The target is a helicase-associated domain-containing protein from Microbacteriaceae, and the sequence used here may cover just one of its domains.

Target sequence: MAMEDGPSREPADRLEQRWLATYGQIRSFRATKGKLPLEAGVGSEATLGGWLRNQRRRHKRGRMPAWQADLLQRIPGFVWEPAVGAWWVKLELLRAFLEREGRVPRYRSVDAGERELAAWVHKQRHHFRQGRLRPDRAAALRRLPFKIV

Its binding site is a mostly helical surface, and the binder is a helical miniprotein of 92 residues.

Starting binder sequence: SEEQVVKELLKALKKAIALARYAYKKYGEKKLKAVLKELKSIYRKVKREGTKNLEDHLENAYDAVESVMDAAKKDKDIVAKLRALKKIIRQL

This is the structural model for those sequences.
Amino acid sequence: MAMEDGPSREPADRLEQRWLATYGQIRSFRATKGKLPLEAGVGSEATLGGWLRNQRRRHKRGRMPAWQADLLQRIPGFVWEPAVGAWWVKLELLRAFLEREGRVPRYRSVDAGERELAAWVHKQRHHFRQGRLRPDRAAALRRLPFKIV
Amino acid sequence: SEEQVVKELLKALKKAIALARYAYKKYGEKKLKAVLKELKSIYRKVKREGTKNLEDHLENAYDAVESVMDAAKKDKDIVAKLRALKKIIRQL
Repeated sequence: MAMEDGPSREPADRLEQRWLATYGQIRSFRATKGKLPLEAGVGSEATLGGWLRNQRRRHKRGRMPAWQADLLQRIPGFVWEPAVGAWWVKLELLRAFLEREGRVPRYRSVDAGERELAAWVHKQRHHFRQGRLRPDRAAALRRLPFKIV
Repeated sequence: SEEQVVKELLKALKKAIALARYAYKKYGEKKLKAVLKELKSIYRKVKREGTKNLEDHLENAYDAVESVMDAAKKDKDIVAKLRALKKIIRQL
């Protein structure tokens, strides 16, 4: 059974029908690929990724009905603000590295994960020098046991 | 056809823009100015993109019309006309 405040049962509500069809495509993509579609992907993946971006925007503006928000939240791995979460995930990975290794990550490491962290650190330093690093992010980096910014 | 949906959406948006502009001139509320700007932006995107991202455009247009209705809710004639446009968009 659908949500209590879910889609209309009227055949003539095409906007809801379109939404549910695309939602179904998102669920199918997630089930078969093990990830959510990215707007940077190719073909239909990019279209589905763009649709998710628009849904996040609708939700942020308070324009999404509760039944749509409830369905999206049930998708494994779905988050409303992926860019915010992704940055903080990188910060936590860096923190764990610093605590474990007692040094900053190196560009020339044999470990691909370490090289990726080193590149990310370089990017934050670059943004900081250009005055483009958000103050809350700069503060979080300064709380780390090694000087990043 | 999806091309006909685009044509009908553009017609509905033109009418919604006209109603939002009239309401803004009559009542002067900042909410109406903001949603008028949003409606014009959606209109330009639909003209530029055609059937591409059509579902997004339909959803965004529907939401924007609701916002005009809310901002102009004291004017029952404008609300009634916008409600009719909302029904058209919902069925496209």

On the target, the site spans one stretch from D13 to T22 and another from T47 to R63. The binder meets it mainly through helix 3, with further contacts from helices 1 and 2 and the C-terminal end. Every structure and binding outcome described here is a computed prediction, with no measurement behind it. Each mutant is made from the current lead and compared with it, beginning with the starting design.

S67W places tryptophan on binder helix 3, where serine hydrogen-bonds to R63 in a target loop. The mutant ranks far worse, and its complex cannot be modelled with confidence. A plausible reading is that the large indole ring does not fit where a small hydroxyl meets the arginine.

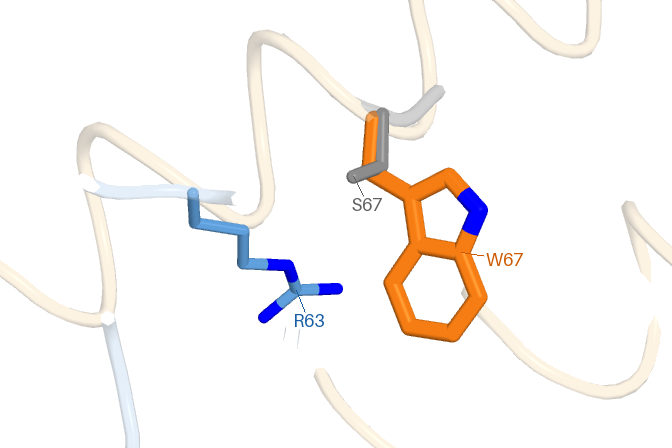
S67W is overlaid on the earlier design's pose beside target R63, with the old side chain in gray, the new one in orange and the target residue in blue. Dashes in these pictures mark polar contacts in a single prediction; some don't hold up in repeat predictions, and the text doesn't count them.

N60T, on the same helix, replaces an asparagine that hydrogen-bonds to target N54. It ranks worse. Threonine only grazes N54, probably because its short, branched side chain cannot put a polar group where the amide reaches. Salt bridges shift as well: target R63 pairs with binder E66 and D70 instead of E38, and binder E2 loses target R18. The cost may therefore extend beyond the local hydrogen bond.

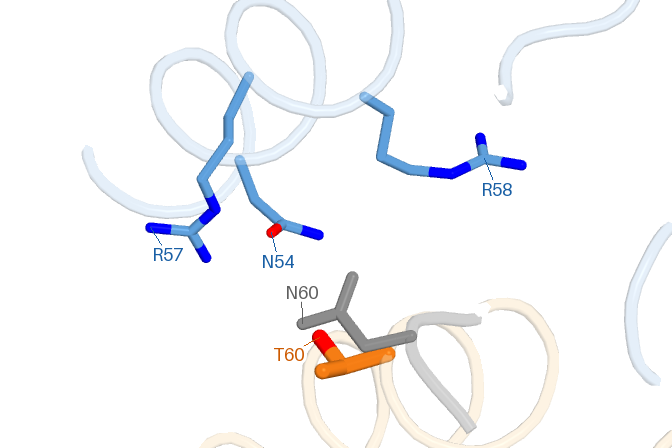
N60T is shown with target N54, R57 and R58.

Binder E59 forms a salt bridge with target R58, hydrogen-bonds to Q55 and lies against L15 and R58. E59D keeps the charge while shortening the side chain by one carbon. The result ranks far worse, with no reliable binding pose. Negative charge alone appears insufficient, and the carboxylate probably needs the full reach of glutamate to meet its partners.

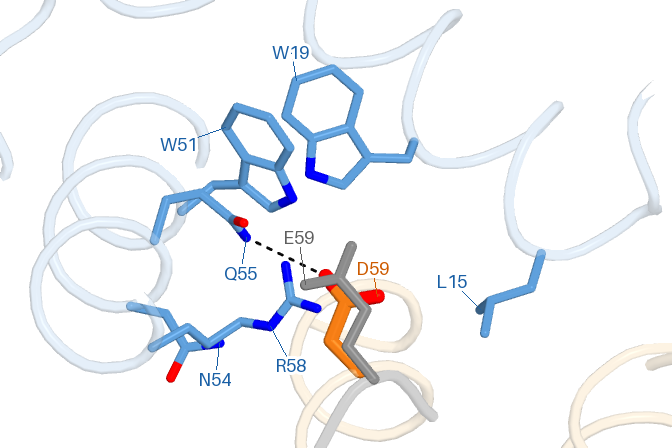
E59D is shown among target L15, W19, W51, N54, Q55 and R58.

E59K puts a long, positive side chain in place of the same glutamate, the partner of target Q55 and R58. This mutant also ranks far worse, and its placement on the target is uncertain. Lysine has length, but it cannot accept a hydrogen bond and would be expected to repel R58.

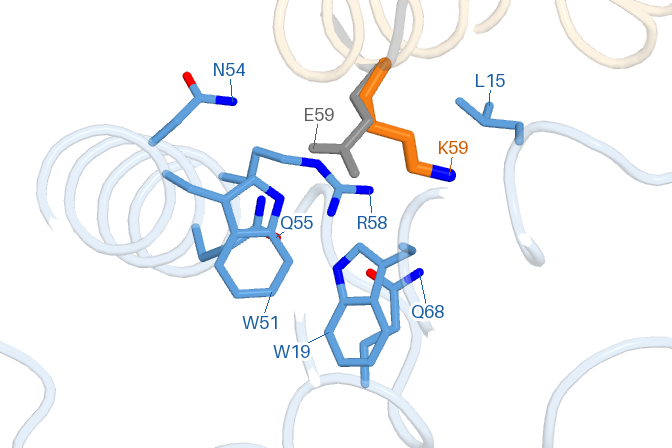
E59K is overlaid on the earlier design's pose, with target residues including L15, W51, Q55 and R58.

L58D introduces an acid where a binder leucine rests against target R18. The design ranks far worse and yields no dependable model of the complex. An acid might seem a natural partner for arginine, but arginine also offers a hydrocarbon stem for packing. Losing that packing, perhaps together with aspartate's poor fit in a helix, could explain the result.

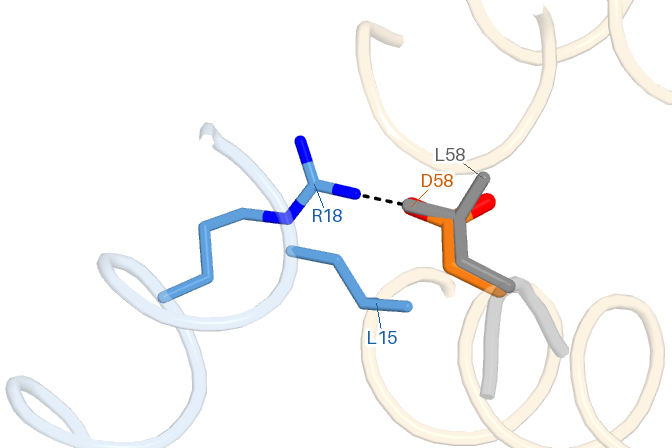
L58D is shown beside target L15 and R18.

Binder D63 makes a salt bridge with target R58 and sits against target R63. With D63W, the design ranks far worse. The prediction settles on no trustworthy pose, so the cause can only be inferred: tryptophan removes a negative charge next to these arginines and adds considerable bulk, and either change could be responsible.

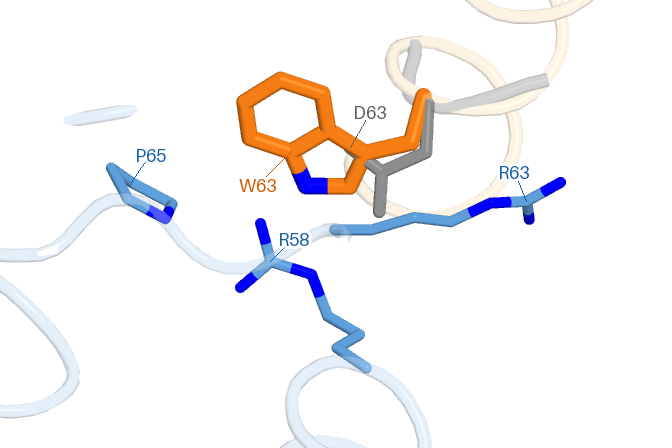
D63W is overlaid on the earlier design's pose near target R58, R63 and P65.

L92Y changes the binder's C-terminal residue, which hydrogen-bonds to target R18 through its backbone. It ranks far worse, and the binder can no longer be placed reliably. The contacts do not explain this, since tyrosine has the same backbone atoms. The starting design is still the current lead.

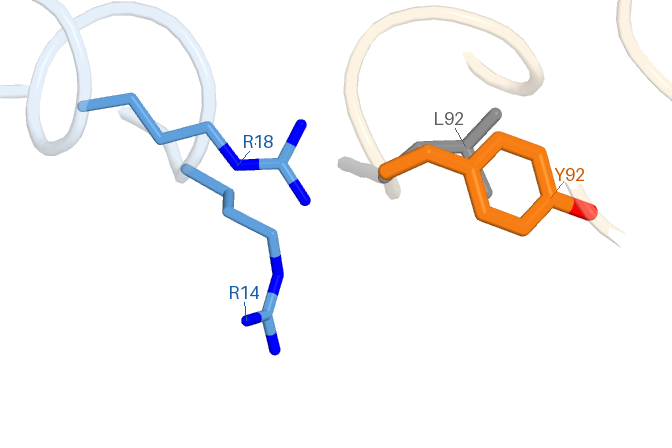
L92Y is shown with target R14 and R18.

E55N puts a shorter, neutral amide on binder helix 3. The original glutamate lies against target R18 and W51 and hydrogen-bonds to T22, W51 and the backbone of W19. This mutant ranks far better and becomes the current lead. N55 keeps the bond to T22 and the packing against R18, and adds a hydrogen bond to R18, while target W51 now bonds to binder E59. The likely advantage is that a compact amide satisfies nearby polar groups without the cost of partly burying a charge beside the tryptophans.

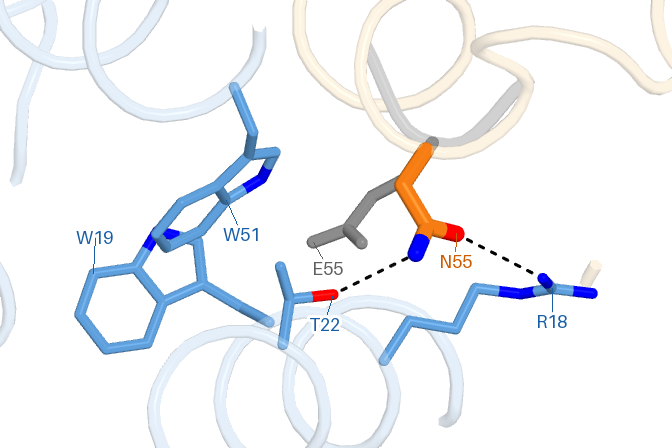
E55N is shown among target R18, W19, T22 and W51.

With N55 carried forward, R90L alters binder helix 4. In the current lead, R90 forms a salt bridge with target D13, and its backbone hydrogen-bonds to the backbones of R14 and L15. The leucine version ranks worse. It retains the backbone bonds and makes contact with D13 and L15, but the salt bridge is gone, which suggests that nonpolar packing does not make up for the charge pair.

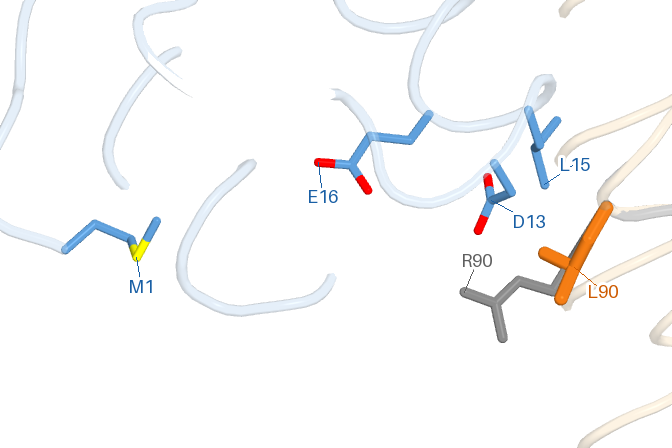
R90L is shown with target M1, D13, L15 and E16.

R90P exchanges that arginine, with its bridge to target D13, for a small, rigid ring. It too ranks worse. Proline touches D13, and the model still shows backbone bonding to target R14 and L15. Proline may strain the helix, but the simpler explanation is the loss it shares with leucine, the positive charge facing D13.

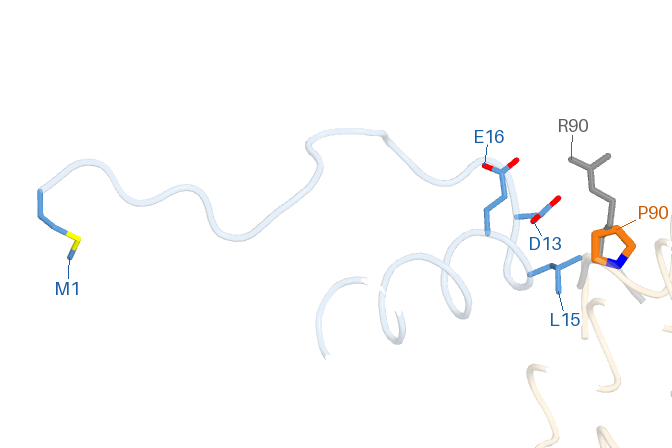
R90P is shown with target M1, D13, L15 and E16.

R90K replaces the arginine paired with target D13 by another long, basic residue. The ranking is essentially unchanged, and the current lead keeps R90. Lysine lies against D13, forms the salt bridge and preserves the backbone bonds. Read alongside leucine and proline, it suggests that this position needs a positive charge within reach of D13, and that either basic side chain can supply it.

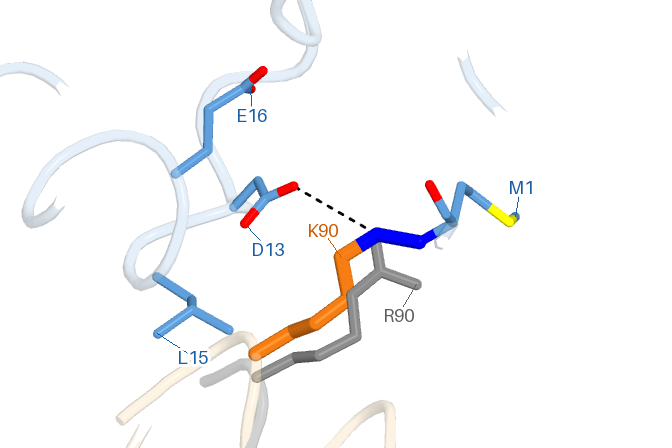
R90K is shown with target M1, D13, L15 and E16.

E59K is now made in the N55 background, where the binder's glutamate hydrogen-bonds to target W51 and Q55 and both packs and pairs with R58. Once again it ranks far worse and gives no credible pose. The agreement between backgrounds supports the idea that this spot beside R58 calls for a negatively charged hydrogen-bond acceptor.

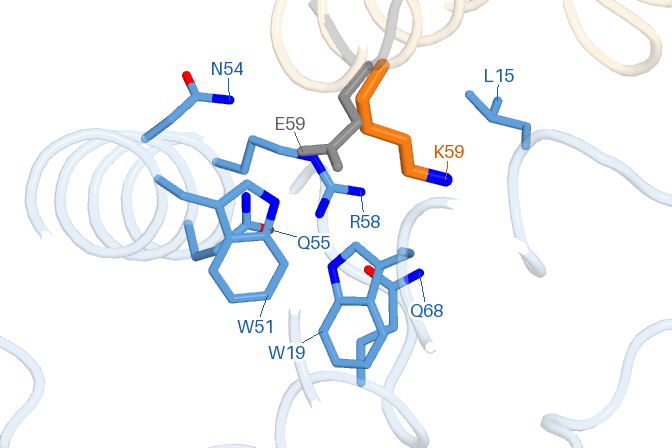
E59K is shown with target residues including W51, N54, Q55 and R58.

Y62N trades a binder tyrosine that leans on target L15 for a much smaller amide. The mutant ranks better, so the current lead now carries both N55 and N62. Asparagine still contacts L15, and binder R90 now packs against that leucine too. Removing the ring may let helix 4 settle more closely around L15, although so small a change in contacts leaves this explanation tentative.

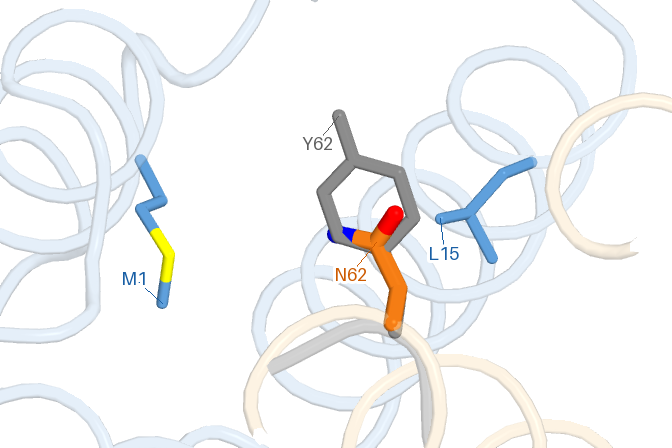
Y62N is shown beside target M1 and L15.

S67N substitutes an amide for the binder hydroxyl that hydrogen-bonds to target R63. It ranks about level with the current lead, and S67 stays. Asparagine preserves the hydrogen bond, while R63 trades its salt bridge with binder E38 for bridges with E66 and D70. Given the tryptophan result, position 67 seems to accept modest polar side chains much more readily than a bulky aromatic one.

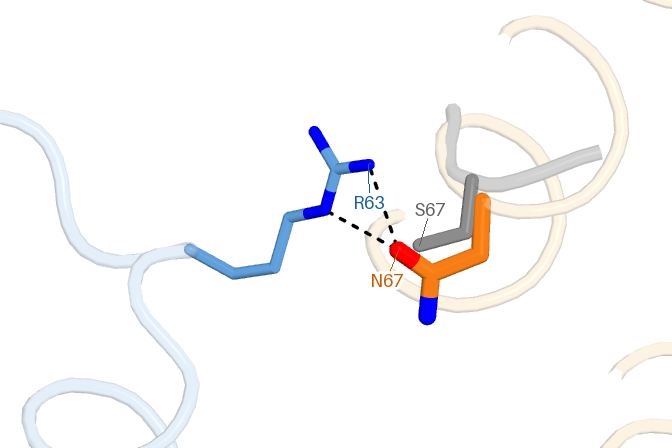
S67N is shown beside target R63.

N55W puts an indole where the binder's asparagine hydrogen-bonds to target R18 and T22 and rests against R18. This substitution ranks worse and is not kept. Tryptophan still touches R18 but makes neither hydrogen bond. Other contacts disappear too: binder E2 loses its salt bridge to R18, binder L58 its packing with R18, and binder D56 its packing with target W51. The ring probably crowds this region enough to displace its neighbors.

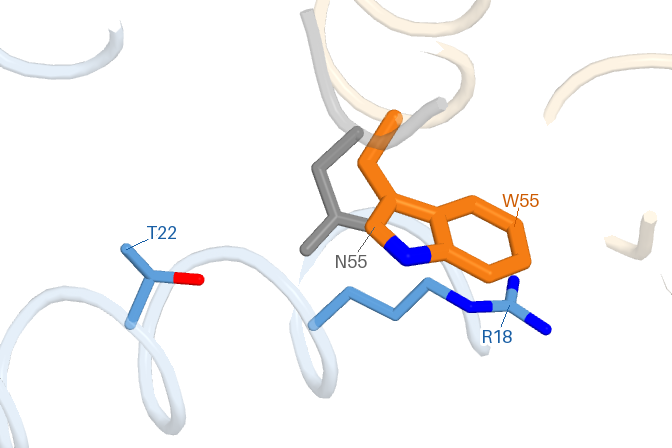
N55W is shown with target R18 and T22.

V5T, on binder helix 1, swaps a valine that only brushes target R18 for a polar residue of similar shape. The mutant ranks about the same, leaving the current lead in place. Threonine makes equally marginal contact, so the position is probably too peripheral for such a mild change to matter.

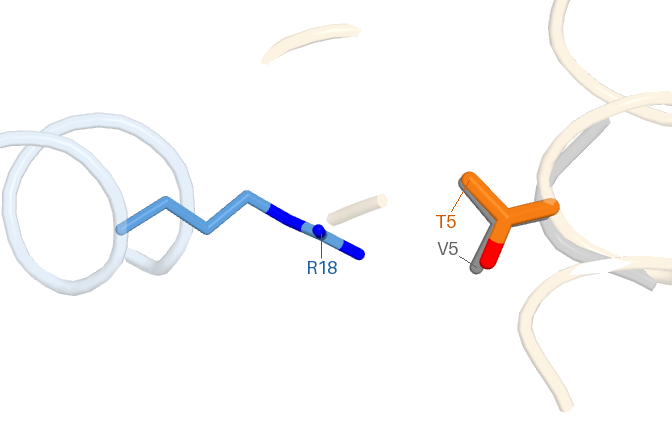
V5T is shown near target R18.

The best design in the series carries E55N and Y62N. It ranks far better than the starting design, and its interface is predicted with confidence.

Final binder sequence: SEEQVVKELLKALKKAIALARYAYKKYGEKKLKAVLKELKSIYRKVKREGTKNLNDHLENANDAVESVMDAAKKDKDIVAKLRALKKIIRQL

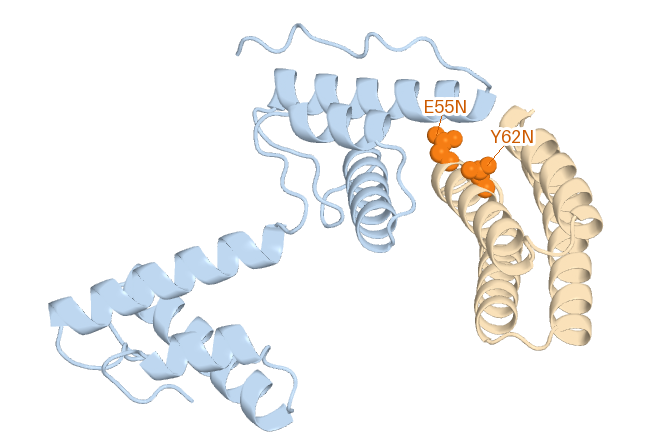
The whole final complex is shown with the target in pale blue, the binder in pale orange and the substituted side chains, N55 and N62, as orange spheres.

For this target, the predictions favor a helix 3 that presents well-placed acids and compact polar groups to an arginine-rich surface. Binder position 59 does best with glutamate, reaching target W51, Q55 and R58, supported by D63 against R58 and by leucine at 58 against target R18. Asparagine is the preferred residue among those tried at binder position 55, facing R18 and T22, at 60, facing N54, and at 62, facing L15. Serine or asparagine at 67 serves target R63. Outside that helix, the predictions favor arginine or lysine at binder position 90, pairing with target D13 while the backbone bonds to R14 and L15, and leucine over tyrosine at 92. Binder E2 and E38 add salt bridges to target arginines, though neither is tested directly.

The changes predicted to weaken binding are shortening or reversing the acid at 59, putting aspartate at 58 or threonine at 60, removing the positive charge at 90, and placing large aromatic side chains at 55, 62, 63, 67 or 92.